# Side-chain replacements in a minibinder against a Bacteroidales DUF4376 protein

Target, a DUF4376 domain-containing protein from Bacteroidales (possibly a single domain of it): MKFEIVNIEEFSGGMAQIYSVMFENDDTTLMDHFFEDNAQYSEELEEMAKKLQTMGNDTGCRIQFFKENEGAPGDGVVAFWYKQMRLYCLRIGSACIILGDGGYKPPEISAYQEDELLNSKAQQMRKLAACINKAIVNKDLMVGDDGTITTTDFIELDI

Starting minibinder, 88 residues: MKTLKEKREIQEELKEFLKEEAKERGLTGYALIFFKFNPDDTVNHLILLNHIDEDGREKSASYHEEYDLNDVEGVKRALERILEDFLR

Predicted starting complex, target first:
């Protein structure tokens, strides 16, 4: 399934560039899907949007915004969280993140693997991360010090 | 009844409308709208607004609305009223 990396202008700023993913047959990003599917948690989503703007404009994507221990084996995949909401991301450094999808983490579970939906969204982000990390190694995708992503070609990936 | 493709085209139109109206009214920060489509021609919207005034004071709000996609001009008027209320 082919995808493109899309800059989220509303959150990007001088301290970080914030992206999401759009699959070839979609006209919305994974981040859009996350907000659409979780709209009932409007207070949480409002705070998450404010924090994303803070990352882009004021602080960069500081590691304190993320949970690495929710199943990241060092591939750069982390969870951006507020209360019970989780949004899986690829964090490439303080200047660049790529937002995936996520969901509500029931308080009774300790790890996303215990929830079928959260596990599926985390695994989706890991597949995307493997693909993007490979493109970076092959120099088909470059991430500048300012978080700007450039490519030599459109990324065509089967995930 | 509208297809998902038609609903998404209207979604793009409304996203651009909100973005342009927010900009014209002097909103800083962001103006975002997200759509949860119902089986009929209605849609639930989540609208997220953020504004930072001249004094550096930040204001944020969320609005949760249900709209009829057969009345796009009515939706646009509702979005204008939300922006007016938020920036008041």
């Amino acid at each position: 399934m082919k995808f493109e990396i899309v800059n989220i202008e509303e959150f990007s700023g001088g301290m970080a560039q914030i992206y999401s993913v759009m699959f070839e047959n979609d006209d919305t990003t994974l981040m859009d899907h996350f907000f659409e599917d979780n709209a009932q948690y409007s207070e949480e989503l409002e705070e998450m949007a404010k924090k994303l703007q803070t990352m882009g404009n004021d602080t960069g994507c500081r590691i304190q915004f993320f949970k690495e221990n929710e199943g990241a084996p060092g591939d750069g995949v982390v969870a951006f969280w507020y209360k019970q909401m989780r949004l899986y991301c690829l964090r490439i450094g303080s200047a660049c993140i790529i937002l995936g999808d996520g969901g509500y983490k029931p308080p009774e579970i300790s790890a996303y693997q215990e929830d079928e939906l959260l596990n599926s969204k985390a695994q989706q982000m890991r597949k995307l991360a493997a693909c993007i990390n490979k493109a970076i190694v092959n120099k088909d995708l470059m991430v500048g010090d300012d978080g700007t992503i450039t490519t030599t070609d459109f990324i065509e990936l089967d995930i | 009844m509208k297809t998902l493709k038609e609903k998404r085209e209207i979604q793009e139109e409304l996203k651009e409308f909100l973005k342009e109206e927010a900009k014209e009214r002097g909103l800083t920060g962001y103006a975002l709208i997200f759509f949860k489509f119902n089986p009929d021609d209605t849609v639930n919207h989540l609208i997220l607004l953020n504004h930072i005034d001249e004094d550096g004071r930040e204001k944020s709000a969320s609005y949760h609305e249900e709209y009829d996609l057969n009345d796009v001009e009515g939706v646009k008027r509702a979005l204008e009223r939300i922006l007016e209320d938020f920036l008041r």

The site combines an acidic stretch of the target, from E24 to D37, with hydrophobic residues such as F11, M31 and F35 and a helical face running from S42 to Q53. The binder meets it with its first helix and three strands. All structures are predicted, and every effect comes from comparing modelled interfaces rather than from measurement.

Residues belong to the binder unless marked as the target's. The starting design is the first lead.

## 1. G29D/F34L/E58A

On strand 1, F34 packs against target M31, D32 and F35. G29 grazes target Q53, and E58, on strand 3, grazes target K50 and Q53. Predicted affinity is much lower for this mutant. The binder shifts, with L34 on target E36, D29 hydrogen-bonded to target N57 and A58 disengaged. Losing the aromatic ring may loosen the hydrophobic contact, but the replacements cannot be separated.

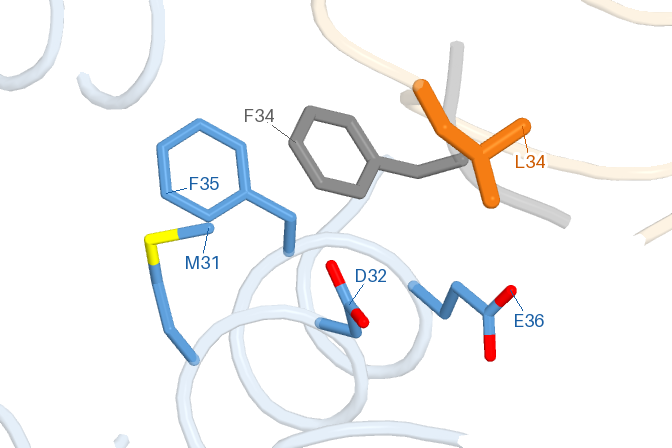
F34L near target M31, D32, F35 and E36, with the old side chain gray, the new one orange and target residues blue. Each close-up shows one of several predicted models, with close polar atoms joined by dashes; the description keeps to bonds found in a majority of the models.

## 2. R8S/K15F/L48E

R8 and K15, on helix 1, form salt bridges with target D27 and D32, respectively. L48, on strand 2, rests on target F35 and E46. The mutant is predicted to bind far worse. No reliable pose emerges, so its contacts are unknown. Removing positive charges while adding a carboxylate probably suits this acidic surface poorly.

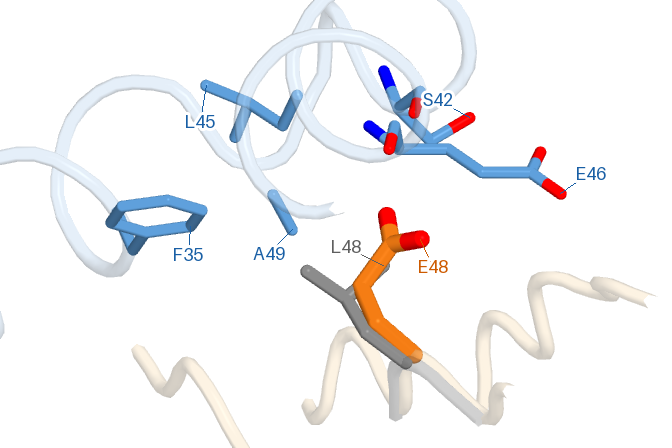
L48E laid onto the earlier pose, with target F35, L45, E46 and A49.

## 3. Q11M

Q11, on helix 1, only brushes target T28 and E36. Predicted affinity is essentially unchanged, and the replacement is not kept. M11 lies near target M22, D27, T28 and D32, apparently trading one marginal contact for another.

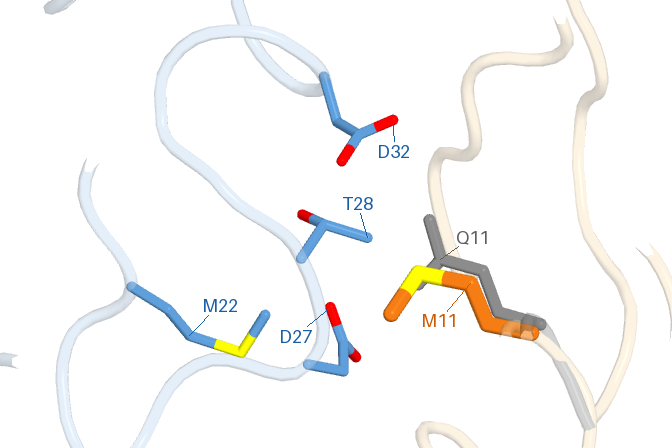
Q11M near target M22, D27, T28 and D32, with the old binder laid onto the new pose.

## 4. L48A

This time L48, which covers target F35 and E46, changes alone. The replacement is expected to reduce affinity sharply. A48 makes no lasting contact and the binder moves, suggesting that leucine's nonpolar bulk helps seat the sheet.

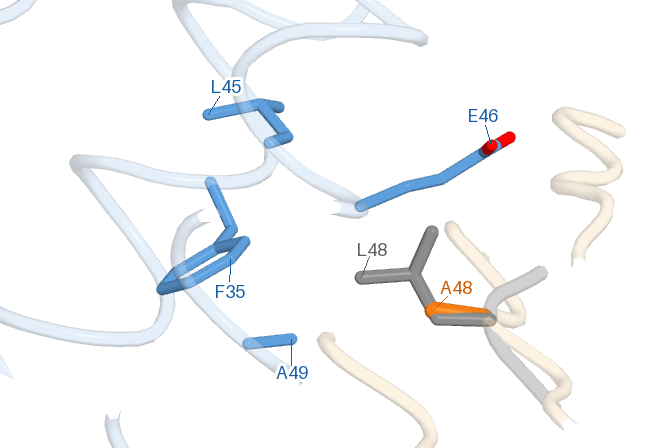
L48A with target F35, L45, E46 and A49.

## 5. Q11R

The loosely engaged Q11 now becomes arginine. This is predicted to boost binding, and the mutant becomes the current lead. R11 packs on target M22 and forms a salt bridge with target D32, so length combined with positive charge probably supplies what methionine could not. Nearby, L4 gains contact with target N25 and D26, and K7 with target D27, while K36 loses its salt bridge to target D37.

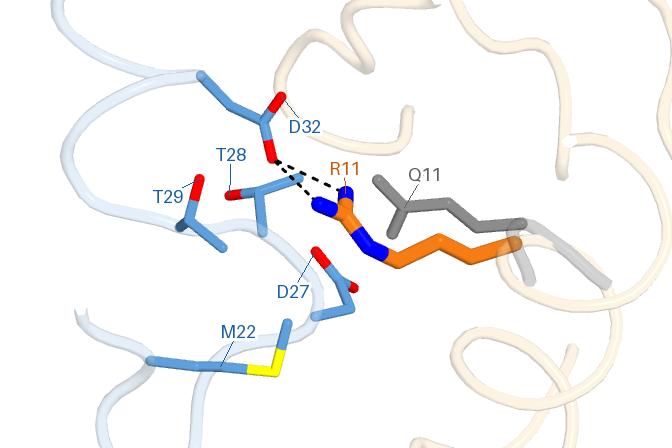
Q11R near target M22, D27, T28 and D32, with the old binder laid onto the new pose.

## 6. Y30F/F37L/N50E

In the current lead, strand 1 places Y30 on target E10 and F37 on target D27 and T28. N50, on strand 2, hydrogen-bonds to target Q53. Together, the replacements are predicted to diminish binding greatly. F30 moves to target K50 and Q53, E50 lies against target K50, and L37 retains only target D27. R11 also switches from target D32 to D27. The lost hydrogen bond or the smaller residue at 37 could be responsible, but neither is isolated.

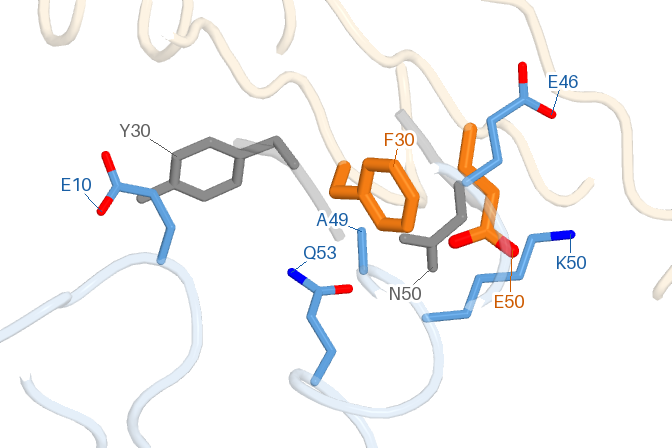
Y30F and N50E with target E10, E46, K50 and Q53.

## 7. R8Y

In the current lead, R8 forms a salt bridge with target E4, packs on target M22 and D27, and hydrogen-bonds to the backbone of target F23, E24 and D26. With tyrosine here, predicted affinity is far lower. Y8 touches only target D27, the pose shifts, and L4 leaves the target loop. A neutral ring evidently cannot reproduce the guanidinium group's charge and spread of hydrogen-bond donors.

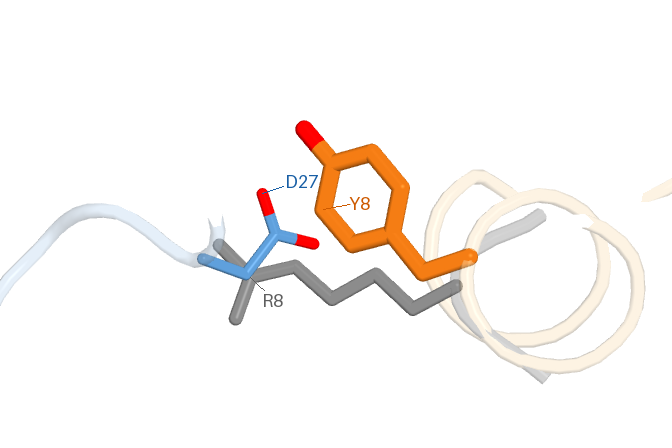
R8Y beside target D27, with the old binder laid onto the new pose.

## 8. L4M/K7G/R11Q

Along helix 1, L4 lies on target N25, D26 and D27, K7 pairs with target D27, and R11 reaches target M22 and D32. This combination is expected to reduce affinity substantially. M4 keeps target N25 and D26, G7 scarcely meets the loop, and Q11 hydrogen-bonds to the backbone of target D27. The salt bridges from positions 7 and 11 disappear, as does that between K15 and target E10. Reversing Q11R probably accounts for part of the loss.

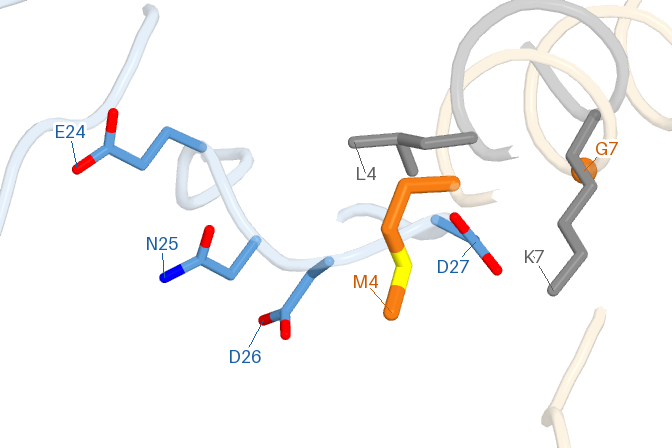
L4M and K7G along target E24, N25, D26 and D27.

## 9. K36R

K36, on strand 1, has a backbone hydrogen bond with target E36. The mutant is predicted to bind about as well as the current lead, which stays. R36 packs on target E36 and forms a salt bridge with target D37. That pairing may be too exposed to solvent to add much.

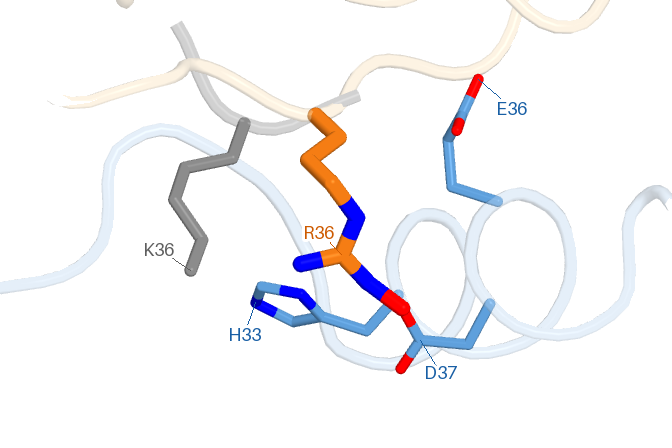
K36R with target H33, E36 and D37.

## 10. R11Y

Tyrosine replaces the arginine that contacts target M22 and pairs with target D32. Much lower affinity is predicted. Y11 still touches target D32 and hydrogen-bonds to it, but a neutral hydroxyl seems a poor substitute for the salt bridge. Since neutral glutamine and methionine behave alike here, the rigid ring may carry a cost of its own.

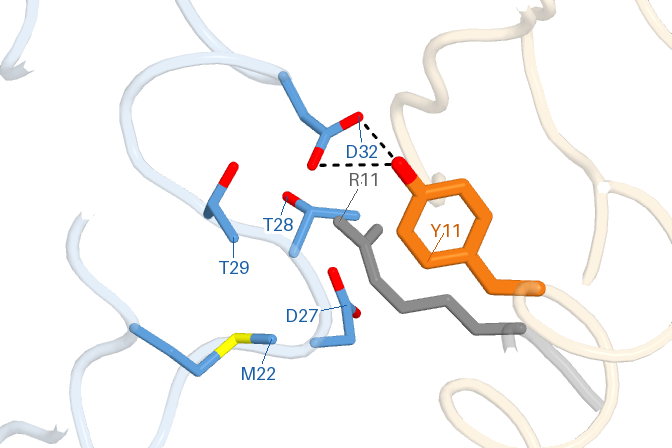
R11Y near target M22, D27, T28 and D32.

## 11. Y30F/F35S/P39E

Y30 rests on target E10 and F35 on target E36, while P39 sits in a loop without steady target contact. Predicted affinity is higher, making this mutant the current lead. F30 packs on target A49, K50 and Q53, and E39 stays clear of the target. S35 makes only glancing contacts, while N44 hydrogen-bonds to target E36 and L46 packs against it. The smaller serine may make room for these strand 2 residues. No replacement can be credited alone, and Y30F also appears in the unfavorable mutant 6.

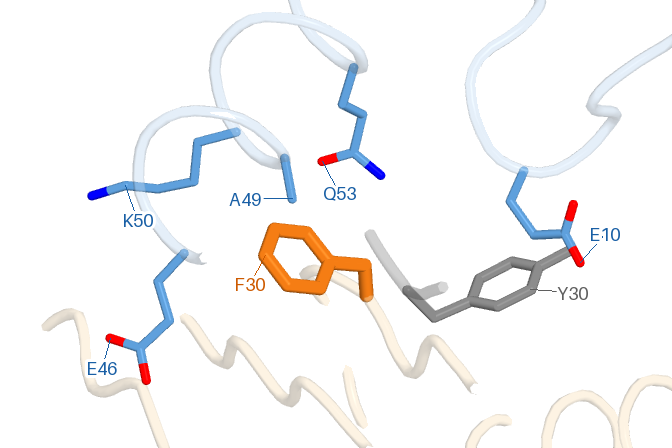
Y30F with target E10, A49, K50 and Q53.

## 12. I10L/L18F/F37K

I10 and L18, on helix 1, make no persistent target contact, whereas F37 covers target D27 and T28. The mutant is predicted to bind worse. None of the new side chains engages the target. R11 trades target D32 for D27, and both the K15 salt bridge to target E10 and the N44 hydrogen bond to target E36 are lost. Position 37 is the likeliest cause, being the only replaced residue that touched the target.

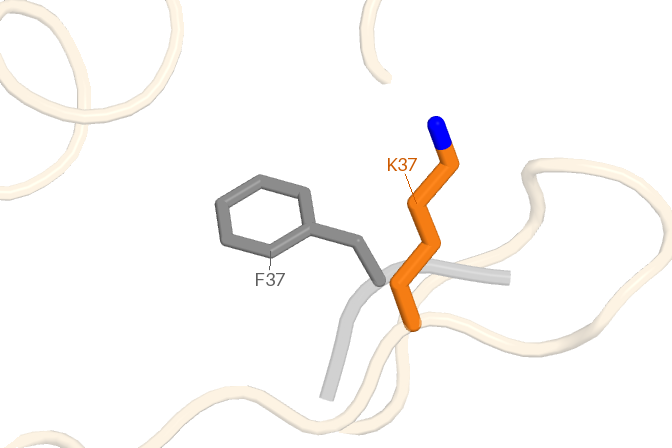
F37K with the old binder laid onto the new pose and no target residue close enough to draw.

## 13. R8Q/L32F/E58P

R8 holds its network around target E4 and the F23–D27 segment. L32, on strand 1, packs on target E10 and F11, and E58 pairs with target K50. A large drop in affinity is predicted. Q8 keeps only target D27, and P58 loses the salt bridge. F32 retains its partners and adds target A49, which F30 gives up along with target Q53. The loss of R8 is a plausible cause, although proline could also disturb strand 3.

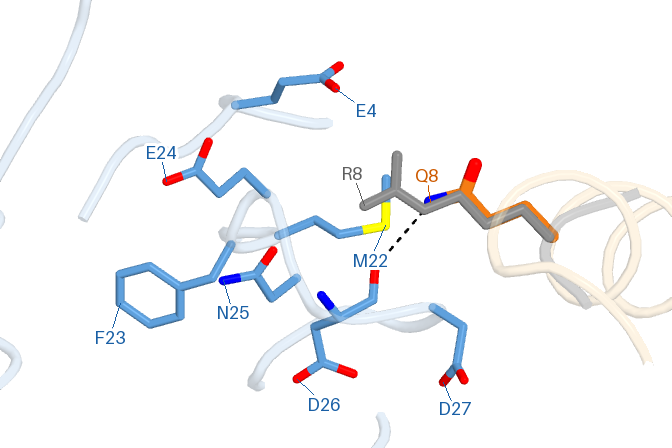
R8Q with target E4, M22 and F23 through D27.

## 14. R11N/S35M/E58Q

R11 now rests on target T28 and pairs with target D32, S35 grazes target T28, D32 and E36, and E58 pairs with target K50. These replacements are predicted to diminish binding. N11 hydrogen-bonds to the backbone of target D27, M35 makes a backbone hydrogen bond with target T28, and Q58 hydrogen-bonds to target K50. N44 and L46 lose their hydrogen bond and packing, respectively, with target E36. Neutralized salt bridges and renewed bulk at 35 may both contribute.

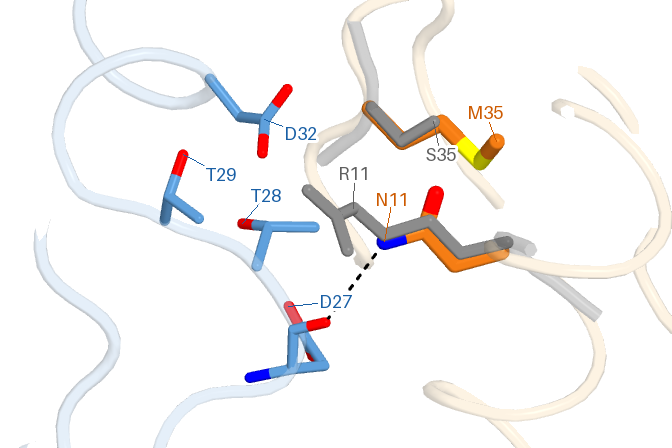
R11N and S35M near target D27, T28, T29 and D32.

## 15. F37K

The ring lying over target D27 and T28 is replaced on its own. Predicted affinity is lower. Despite the nearby acids, K37 finds no stable partner. R11 again moves from target D32 to D27, and the N44 and L46 interactions with target E36 weaken. The ring's packing appears more useful than an extra charge, and this replacement could suffice to explain mutant 12.

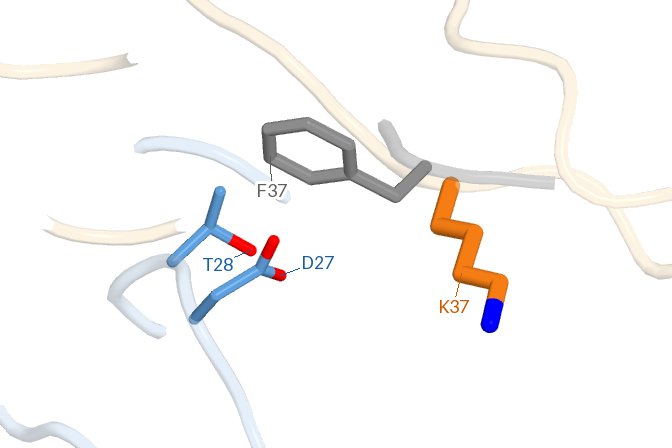
F37K with target D27 and T28.

## 16. F30L

F30 packs on target A49, K50 and Q53. Leucine leaves predicted binding about level, so the current lead keeps phenylalanine. L30 touches the same residues, suggesting that this helical face accepts nonpolar bulk without needing a ring.

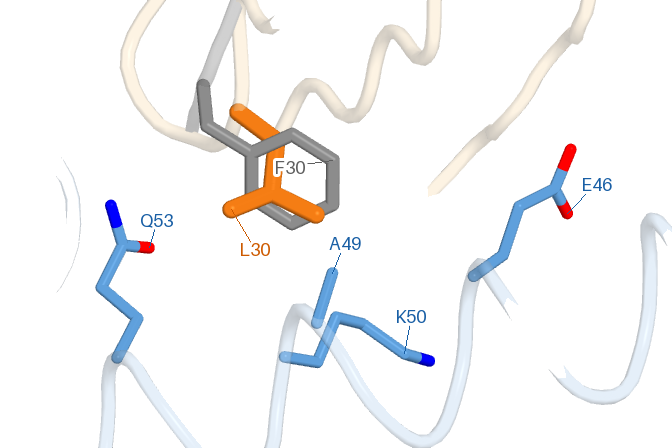
F30L with target E46, A49, K50 and Q53.

## 17. K7Y/R8N/S62Q

K7 rests on target D27, R8 grips target E4 and the F23–D27 segment, and S62, on strand 3, skims target S42 and E46. The mutant is predicted to bind much worse. Y7 loses contact, N8 is left with target D27, and Q62 packs on target S42 and E43. The binder shifts and L4 leaves the loop, as with R8Y, which points to the missing arginine as a likely cause.

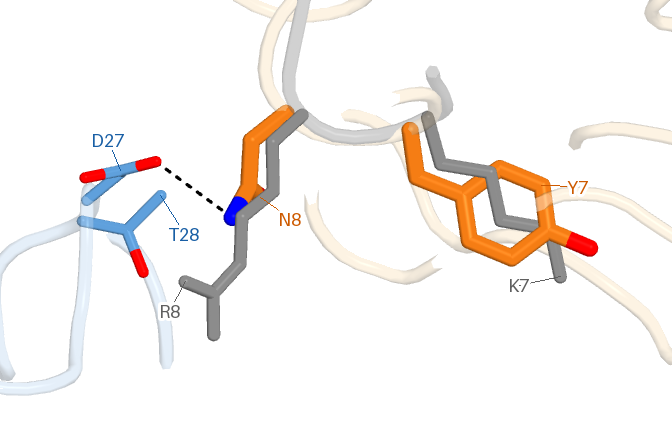
R8N and K7Y near target D27 and T28, with the old binder laid onto the new pose.

## The final design

The best design is mutant 11, which carries Q11R/Y30F/F35S/P39E. Its modelled interface is confident, and its predicted affinity is far higher than that of the starting design.

Final sequence: MKTLKEKREIREELKEFLKEEAKERGLTGFALIFSKFNEDDTVNHLILLNHIDEDGREKSASYHEEYDLNDVEGVKRALERILEDFLR

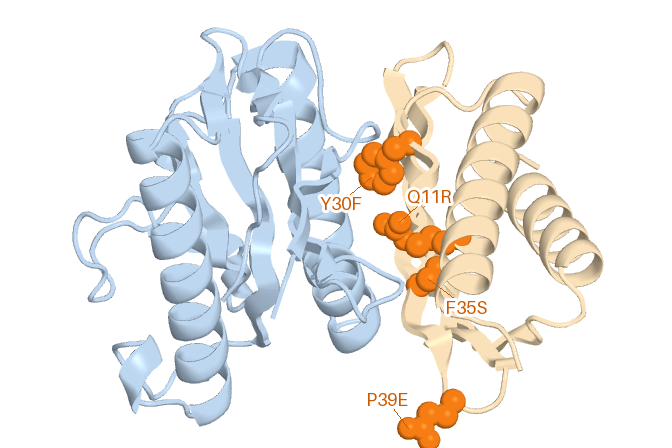
The final complex, with the target pale blue, the binder pale orange and side chains that differ from the start as orange spheres.

## What this target wants from a binder

The predictions favor arginine at binder positions 8 and 11. R8 ties target E4 to the backbone around target F23–D26, and R11 pairs with target D32. Every mutant lacking R8 is predicted to bind far worse, though only R8Y isolates that position.

On the sheet, they favor a substantial hydrophobic residue at 48, where leucine covers target F35 and L45, and phenylalanine at 37 over target D27 and T28. Either phenylalanine or leucine serves at 30, against target A49, K50 and Q53. Evidence from combined replacements more tentatively supports F34 against target M31 and F35, a small residue at 35 that leaves target E36 accessible, and E58 opposite target K50.

The models disfavor tyrosine at 8 or 11, alanine at 48 and lysine at 37. Although the site is acidic, positive charge appears to help only where it is well placed: the added salt bridge from R36 brings no predicted gain.